The target was an HTH arsR-type domain-containing protein from Actinomycetes.

Target sequence: MAATQQYVYPDRDEIRIEAVLAALADPVRLDMVRQLADAGSEISCSGFDVAVTKSTLTHHLRTLREAGIIMGRQQGTARYNSLRRNDLDELFPGLLQGVLAARR

Starting nanobody, numbered sequentially along the chain: QVQLQESGGGLVQAGGSLRLSCAASGSGLRTYFMDWDRQAPGKQRELVATINYDDQTNYADSVKGRFTISRDNAKNTVYLQMNSLKPEDTAVYYCNAVVSERKKEALQYWGQGTQVTVSS

Computed backbone of the complex, before any changes:
Amino acid sequence: MAATQQYVYPDRDEIRIEAVLAALADPVRLDMVRQLADAGSEISCSGFDVAVTKSTLTHHLRTLREAGIIMGRQQGTARYNSLRRNDLDELFPGLLQGVLAARR
Amino acid sequence: QVQLQESGGGLVQAGGSLRLSCAASGSGLRTYFMDWDRQAPGKQRELVATINYDDQTNYADSVKGRFTISRDNAKNTVYLQMNSLKPEDTAVYYCNAVVSERKKEALQYWGQGTQVTVSS
Repeated sequence: MAATQQYVYPDRDEIRIEAVLAALADPVRLDMVRQLADAGSEISCSGFDVAVTKSTLTHHLRTLREAGIIMGRQQGTARYNSLRRNDLDELFPGLLQGVLAARR
Repeated sequence: QVQLQESGGGLVQAGGSLRLSCAASGSGLRTYFMDWDRQAPGKQRELVATINYDDQTNYADSVKGRFTISRDNAKNTVYLQMNSLKPEDTAVYYCNAVVSERKKEALQYWGQGTQVTVSS
């Protein structure tokens, strides 16, 4: 069992629009992003209200992380996730707002 | 390549103040998160304060109102101003941060810690 995992995140200048769009094109990941936006703060991995297995959740978190949508930090044995809202809003003005406002 | 260095610890009497610094070394740095944790002898490490990219801060209940986290992006440094210190604040204080060098992936790094001792 690994005692520590090192997660990588794209630098702000390496975030690409097509990667962001691909990561958001899934109903579970979109719901996770809405939960983060509604919370206005970080959410632990177990704090997401989604009906998927733990392994599926881990995959979704990795997809969001590698696209540059979320950032995480380790605190003890838990990892907490937050939106990279300012990065996304500056790089892609209006994108996150439009995605979060979508009803279909 | 990126290294975090804590400083500013020491011995202080109860009611006193200290300011801790955590400086990130490297080229073209962007700091996304910075946390201060502490660990007292025989106790588990606990979060003290955090500041994120958006300058949102959060504090442990035991330090709220007494400690203030802030940052100076020009110096790639985060500070913890500790006022009204109590003997129960005695601990090794660790910083950790998610930091990138320009056009490189961001990673989480940890410092070695700085001792804070508050005498009665």

All structures and binding outcomes described here were computed, not measured.

Val98→Ala, in the nanobody's CDR3, was expected to reduce affinity relative to the starting design, which served as the parent sequence. The mutation trimmed two methyl groups from a hydrophobic side chain. Neither sequence could be placed reliably on the target, so no particular contact could be blamed.

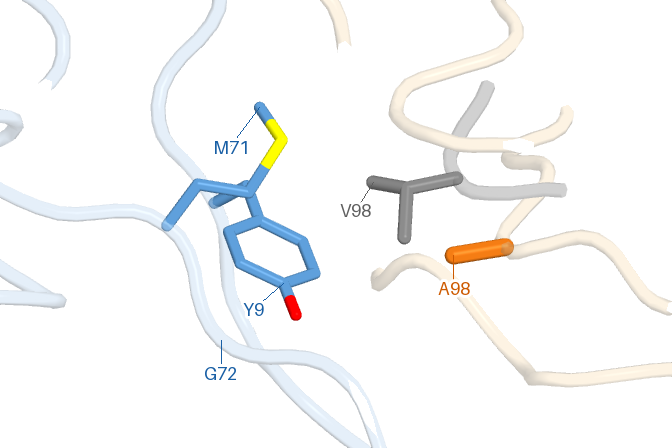
Val98→Ala near target Tyr9, Met71 and Gly72, with the old side chain in gray, the new one in orange and target residues in blue. In every panel, a dashed line is a polar contact in that particular model; only those that persist from model to model count as bonds in the text.

Tyr32→Met in CDR1 was predicted to weaken binding. A flexible thioether replaced an aromatic ring and its hydroxyl, and the binding mode remained uncertain.

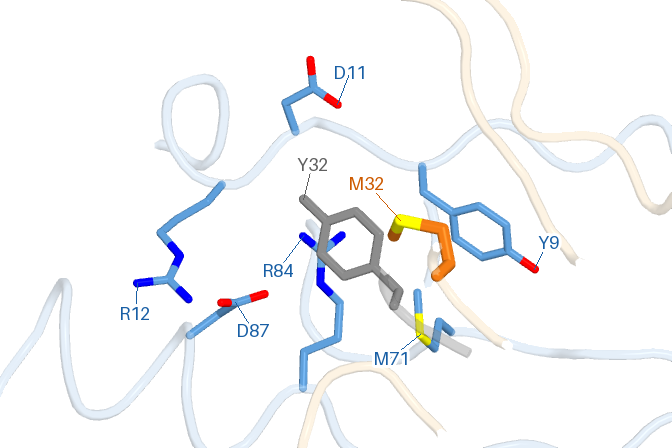
Tyr32→Met with target Tyr9, Asp11, Met71 and Arg84.

The CDR3 mutation Val98→Leu was expected to hurt. Leucine added a carbon and moved the branch point away from the backbone, but the extra hydrophobic bulk brought no dependable placement on the target.

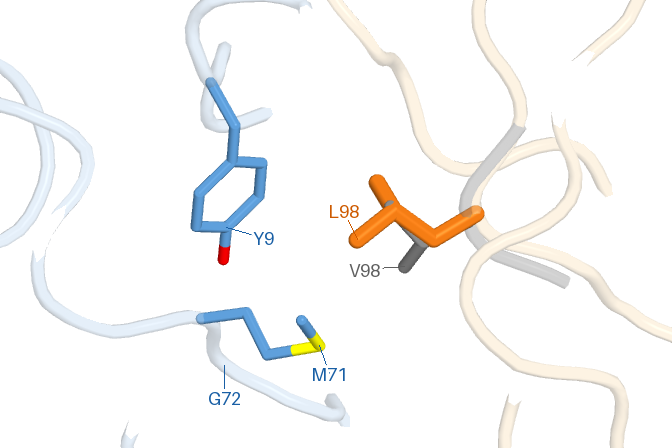
Val98→Leu with target Tyr9, Met71 and Gly72.

Pairing Asp54→Gln in CDR2 with Lys103→Gly in CDR3 was predicted to weaken binding. The variant gave up one charge of each sign and made the CDR3 backbone more flexible. Without a defined complex, there were no contacts to explain the result.

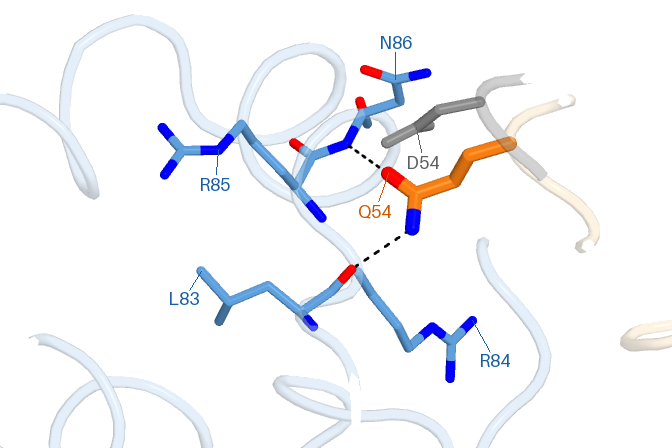
Asp54→Gln with target Leu83, Arg84, Arg85 and Asn86.

Phe33→Tyr in CDR1, together with Tyr53→Trp in CDR2, was expected to reduce affinity. One ring gained a hydroxyl and the other grew into an indole. The orientation stayed unresolved, and the two effects could not be separated.

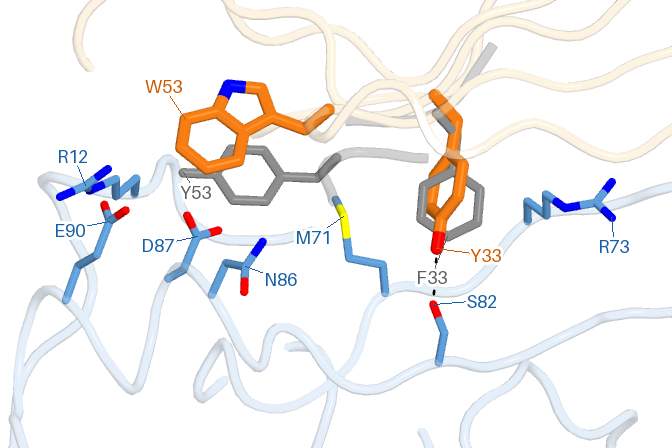
Phe33→Tyr and Tyr53→Trp with target Met71, Arg73, Ser82 and Asn86.

Weaker binding was predicted for Arg30→Tyr in CDR1 combined with Tyr53→Arg in CDR2. In effect, a positive charge and an aromatic ring traded loops, which left the nanobody's position just as unclear.

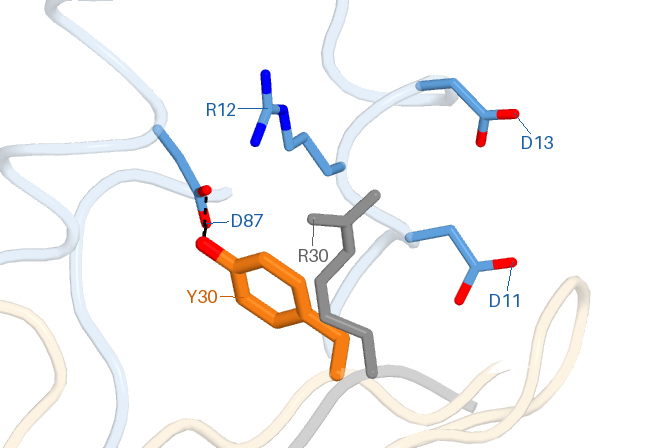
Arg30→Tyr with target Asp11, Arg12, Asp13 and Asp87.

Ala106→Phe and Leu107→Asn, neighbors in CDR3, were expected to hurt as a pair. They put a bulky ring at one position and a polar amide in place of a hydrophobic side chain at the next. The model offered no trustworthy contacts for either.

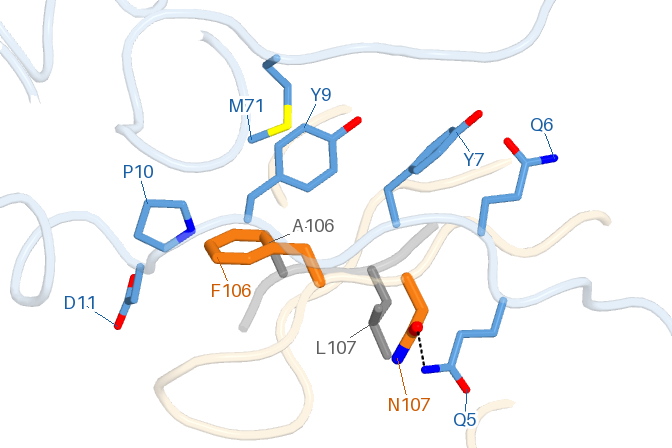
Ala106→Phe and Leu107→Asn with target Gln6, Tyr7 and Tyr9.

A variant carrying Lys103→Trp and Gln108→Ser, both in CDR3, was predicted to weaken binding. It exchanged a positive charge for a large ring and shortened a polar side chain, without settling on the target.

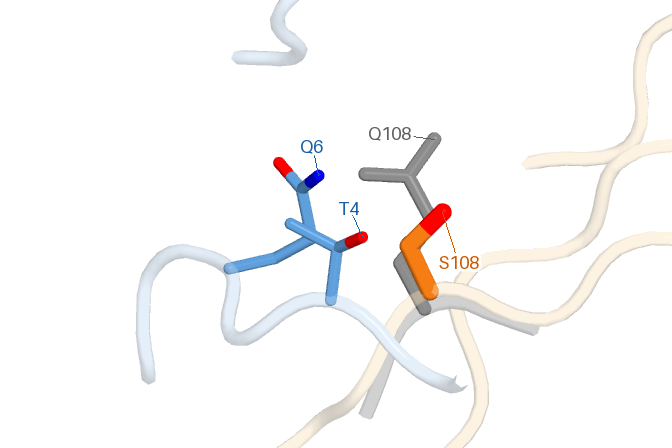
Gln108→Ser with target Thr4 and Gln6, the old binder laid onto the new pose.

Asp54→Gly alone was expected to reduce affinity. It removed a CDR2 carboxylate and probably loosened the loop, though the complex was too uncertain to show which mattered. None of these variants had displaced the starting sequence.

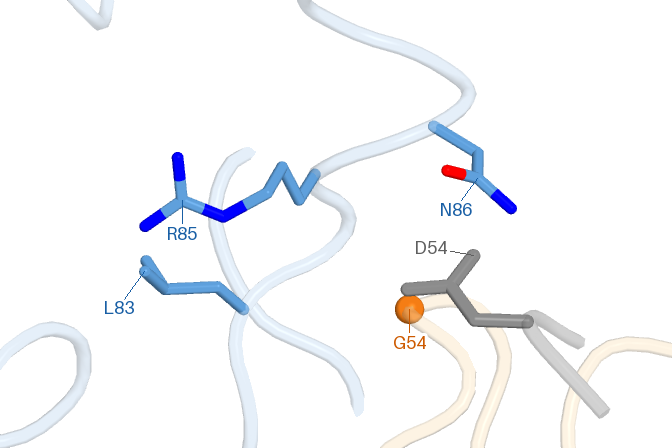
Asp54→Gly with target Leu83, Arg85 and Asn86.

Val98→Ile in CDR3 was predicted to strengthen binding, and the variant became the parent sequence. The nanobody now took up a well-defined position, with Ile98 against target Tyr9 and the strand residues Met71 and Arg73. Isoleucine keeps valine's branch next to the backbone while reaching one carbon farther. Since alanine and leucine had both fared worse than valine, shape as well as size seemed to matter.

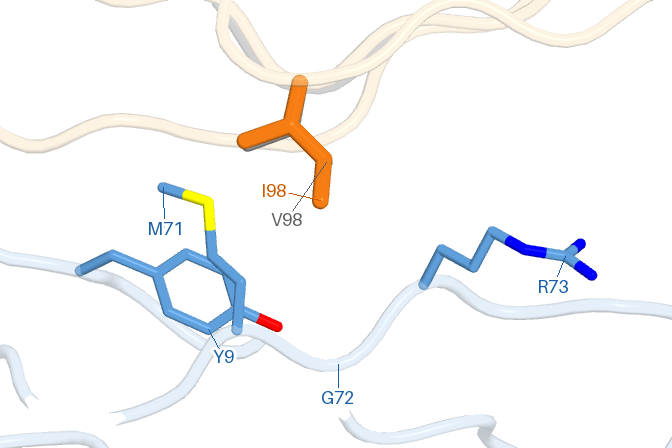
Val98→Ile with target Tyr9, Met71, Gly72 and Arg73.

Tyr53→Ser with Asp54→Glu, both in CDR2, was expected to enhance affinity, and the pair was carried forward. Tyr53 had rested on target Asn86, whereas serine only grazed Asn86 and Met71. Asp54 had also contacted just Asn86, including a hydrogen bond. The longer Glu54 lay along Met71 and Leu83 through Asn86, and hydrogen-bonded to the backbone of Arg85 and Asn86. These begin a helix, where exposed amide groups generally welcome a carboxylate.

Elsewhere, binder Arg30 gained a salt bridge to target Asp87, Tyr32 met Tyr9, and Phe33 met Gly72. Binder Tyr32 lost its hydrogen bond to Asp11, Asp35 its salt bridge to Arg73, and Ile98 its contact with Met71. Glutamate's reach was a plausible benefit, but neither mutation was tested alone.

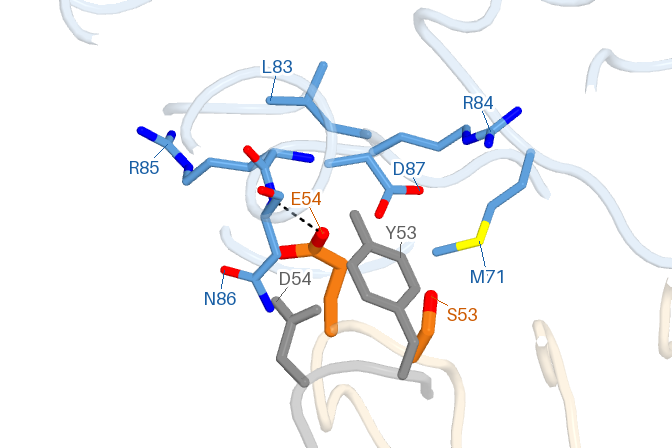
Asp54→Glu and Tyr53→Ser with target Met71, Arg84, Arg85 and Asn86.

Leu107→Glu in CDR3 was predicted to weaken binding sharply. Leucine had nestled against Ala3 and Gln6 near the target's N terminus, while glutamate merely brushed Tyr7. Binder Tyr32 regained its bond to Asp11, but CDR2 lost ground: Asn52 no longer hydrogen-bonded to target Ser82, Glu54 left Met71, and Gln56 left Ser41. The leucine probably supplied a nonpolar anchor that a charged group could not replace.

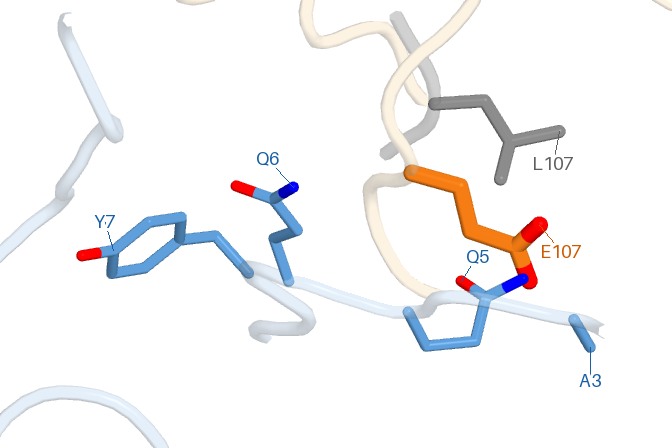
Leu107→Glu with target Ala3, Gln6 and Tyr7.

Phe33→Leu in CDR1 plus Ser53→Asp in CDR2 was expected to hurt badly. Phe33 had covered target Met71, Gly72 and Arg73, and Ser53 had made only light contact with Met71 and Asn86. With both changed, the binding mode became uncertain again. Losing the flat ring, adding a negative charge beside binder Glu54, or both could have been responsible.

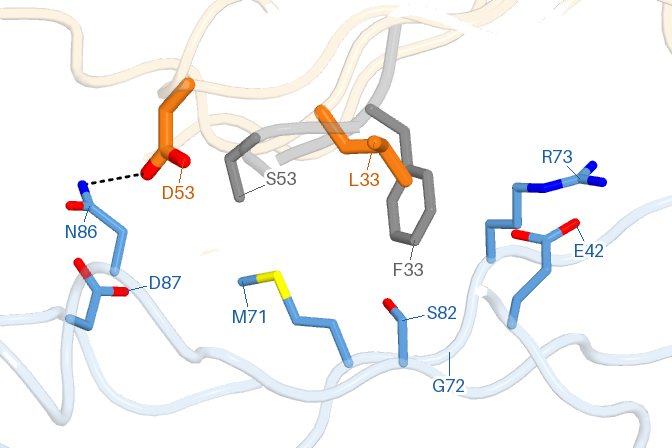
Phe33→Leu and Ser53→Asp with target Met71, Gly72, Arg73 and Asn86.

On its own, Phe33→Tyr was expected to help, and it entered the parent sequence. The ring stayed on target Met71, Gly72 and Arg73, and the residue added hydrogen bonds to the backbone of Met71 and Gly72. Binder Gln56 also gained one to target Ser82. Tyrosine apparently suited a strand offering both a surface to cover and polar backbone atoms. The same mutation had fared worse alongside Trp53 in the starting sequence, so its value seemed to depend on context.

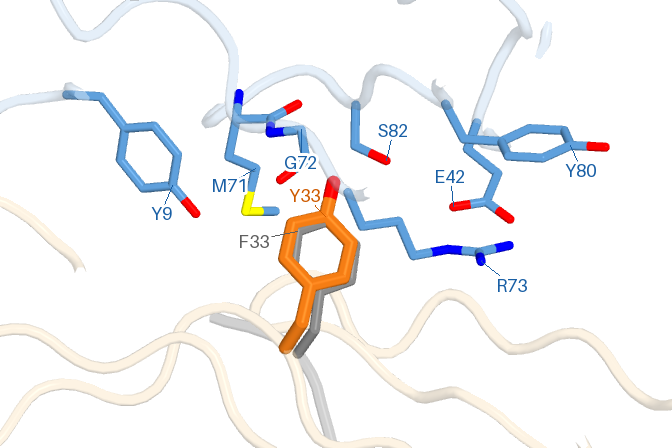
Phe33→Tyr with target Met71, Gly72, Arg73 and Ser82.

Tyr33→Met in CDR1 with Lys103→His in CDR3 was predicted to weaken binding greatly. Methionine kept only the contact with target Arg73 and made neither of tyrosine's hydrogen bonds. Lys103 had bonded through its backbone to target Asp11, while histidine just skimmed Asp11 and Glu14. The nanobody shifted: its Tyr32 left Tyr9 and bonded to Asp11 and the Arg12 backbone, Ile98 regained Met71, Thr50 left Arg73, and Asn52 left Met71. Both mutated sites lost interactions, so neither could take all the blame.

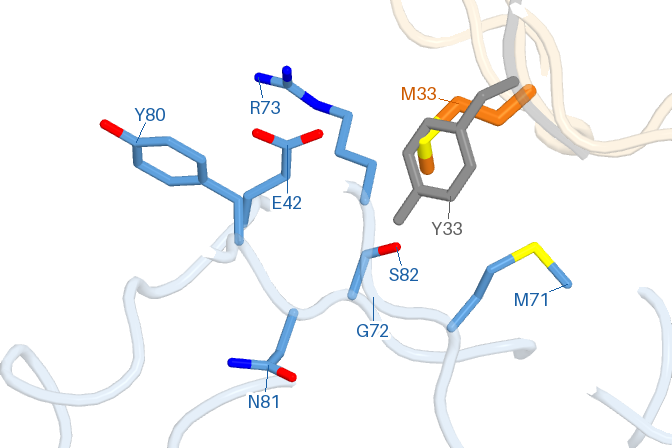
Tyr33→Met with target Met71, Gly72 and Arg73.

A large drop in affinity was expected from Glu54→Leu in CDR2. Glutamate had contacted target Met71 and Leu83 through Asn86, and with leucine the complex could no longer be modelled reliably. Leucine's side chain cannot accept hydrogen bonds, which suggested that those to the Arg85 and Asn86 backbone were important.

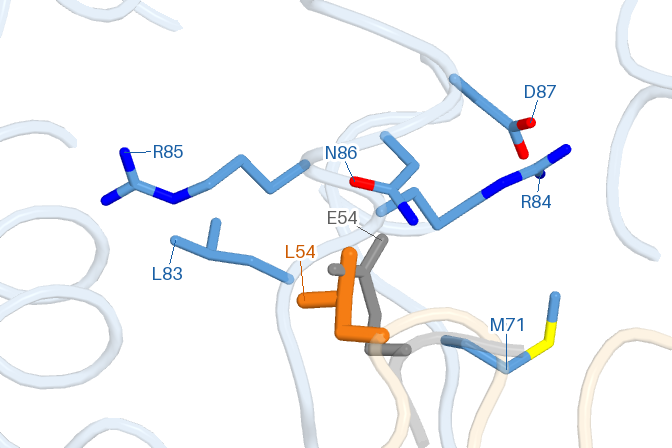
Glu54→Leu with target Met71, Arg84, Arg85 and Asn86.

Tyr32→Trp in CDR1 and Gln108→Arg in CDR3 were together expected to enhance affinity, giving a new parent sequence. The larger indole kept tyrosine's contacts with target Tyr9 and Met71 and also reached Arg84. Gln108 had only grazed Thr4 and Tyr7, whereas Arg108 formed a backbone-to-backbone hydrogen bond with Thr4, which did not directly involve its charge. Binder Lys103 gained a salt bridge to target Asp13, while Tyr33 lost its bond to the Met71 backbone. Broader aromatic contact or closer strand pairing could each have contributed.

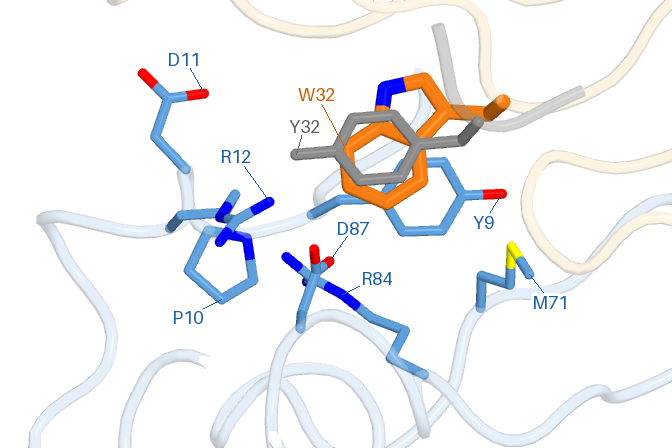
Tyr32→Trp with target Tyr9, Met71 and Arg84.

Two conservative CDR1 mutations, Arg30→Lys and Tyr33→Phe, were predicted to weaken binding substantially. Lysine kept the salt bridge to target Asp87 and avoided arginine's close approach to the like-charged Arg84. Phenylalanine still covered Met71, Gly72 and Arg73. Binder Ala106 gained contact with Tyr7, but Gln56 lost the hydrogen bond to Ser82 that had arrived with Tyr33. This agreed with the earlier preference for tyrosine, although the contacts did not explain so large a drop, and lysine may have contributed.

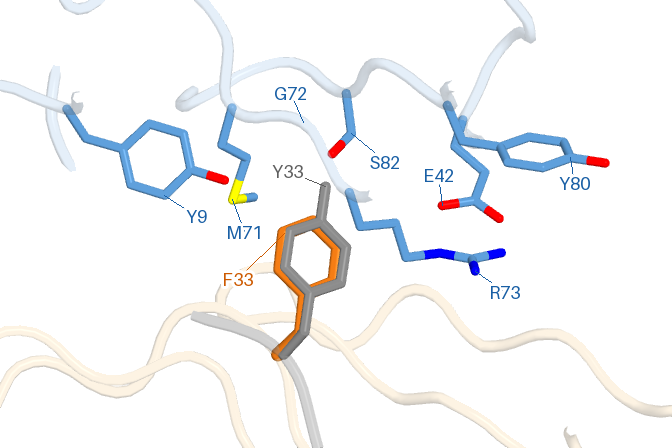
Tyr33→Phe with target Met71, Gly72, Arg73 and Ser82.

Ile98→Gln with Leu107→Glu, both in CDR3, was expected to reduce affinity severely. Ile98, by now lying against target Tyr7, gave way to an amide that hydrogen-bonded to the Gly72 backbone. Position 107 lost Ala3 and Gln6 and found no lasting partner. As the nanobody moved, its Lys103 and Glu105 made backbone bonds to target Tyr9 and Tyr7 respectively, and Lys103 formed a salt bridge with Glu14. Binder Arg30 drew away from Arg84, but Glu54 lost both Met71 and Arg84. The new polar bonds apparently could not repay the lost packing. Leu107→Glu had already been costly alone, so glutamine's share was unknown.

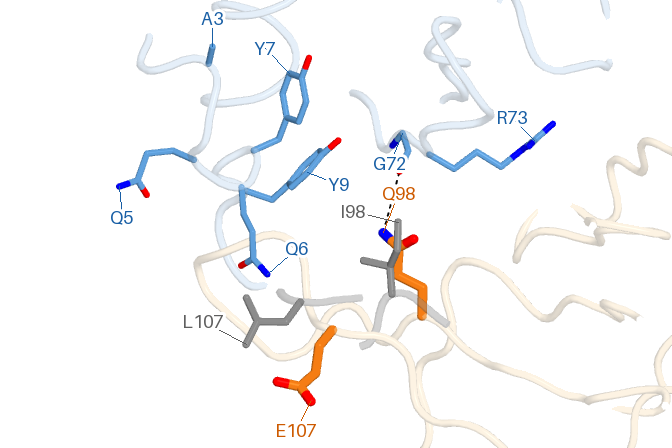
Ile98→Gln and Leu107→Glu with target Ala3, Gln6, Tyr7 and Gly72.

The best design overall carried Tyr32→Trp, Phe33→Tyr, Tyr53→Ser, Asp54→Glu, Val98→Ile and Gln108→Arg. It was predicted to bind far more strongly than the starting nanobody, through a confidently modelled interface.

Final sequence: QVQLQESGGGLVQAGGSLRLSCAASGSGLRTWYMDWDRQAPGKQRELVATINSEDQTNYADSVKGRFTISRDNAKNTVYLQMNSLKPEDTAVYYCNAIVSERKKEALRYWGQGTQVTVSS

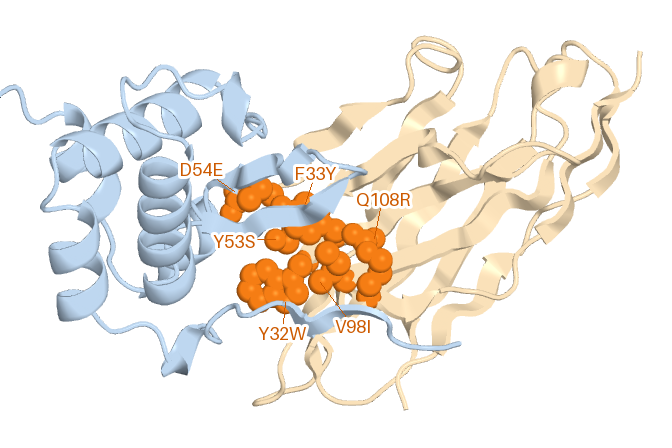
The whole final complex, with the target in pale blue, the binder in pale orange and side chains that differ from the start as orange spheres.

For this target, the predictions favored aromatic residues in CDR1: tyrosine at binder position 33 over the Met71–Arg73 strand and, less certainly, tryptophan at 32 across Tyr9, Met71 and Arg84. In CDR2 they favored glutamate at 54, able to reach the backbone of Arg85 and Asn86, with a small serine beside it. In CDR3 they favored isoleucine at 98 near the target's Tyr7 and leucine at 107 against Ala3 and Gln6, flanked by backbone bonds from binder residues 106 and 108 to Tyr7 and Thr4.

The favored design also answered the target's acidic residues with positive charges, Arg30 at Asp87 and Arg102 and Lys103 at Asp13. Its Asn52 and Gln56 hydrogen-bonded to Ser82, and Asn58 to Glu42, though these roles were not tested individually. The predictions argued most clearly against a negative charge at binder position 107 and a nonpolar side chain at 54, followed by alanine or leucine at 98. Giving up the ring at 33 was also disfavored, although it was only ever tried alongside another mutation.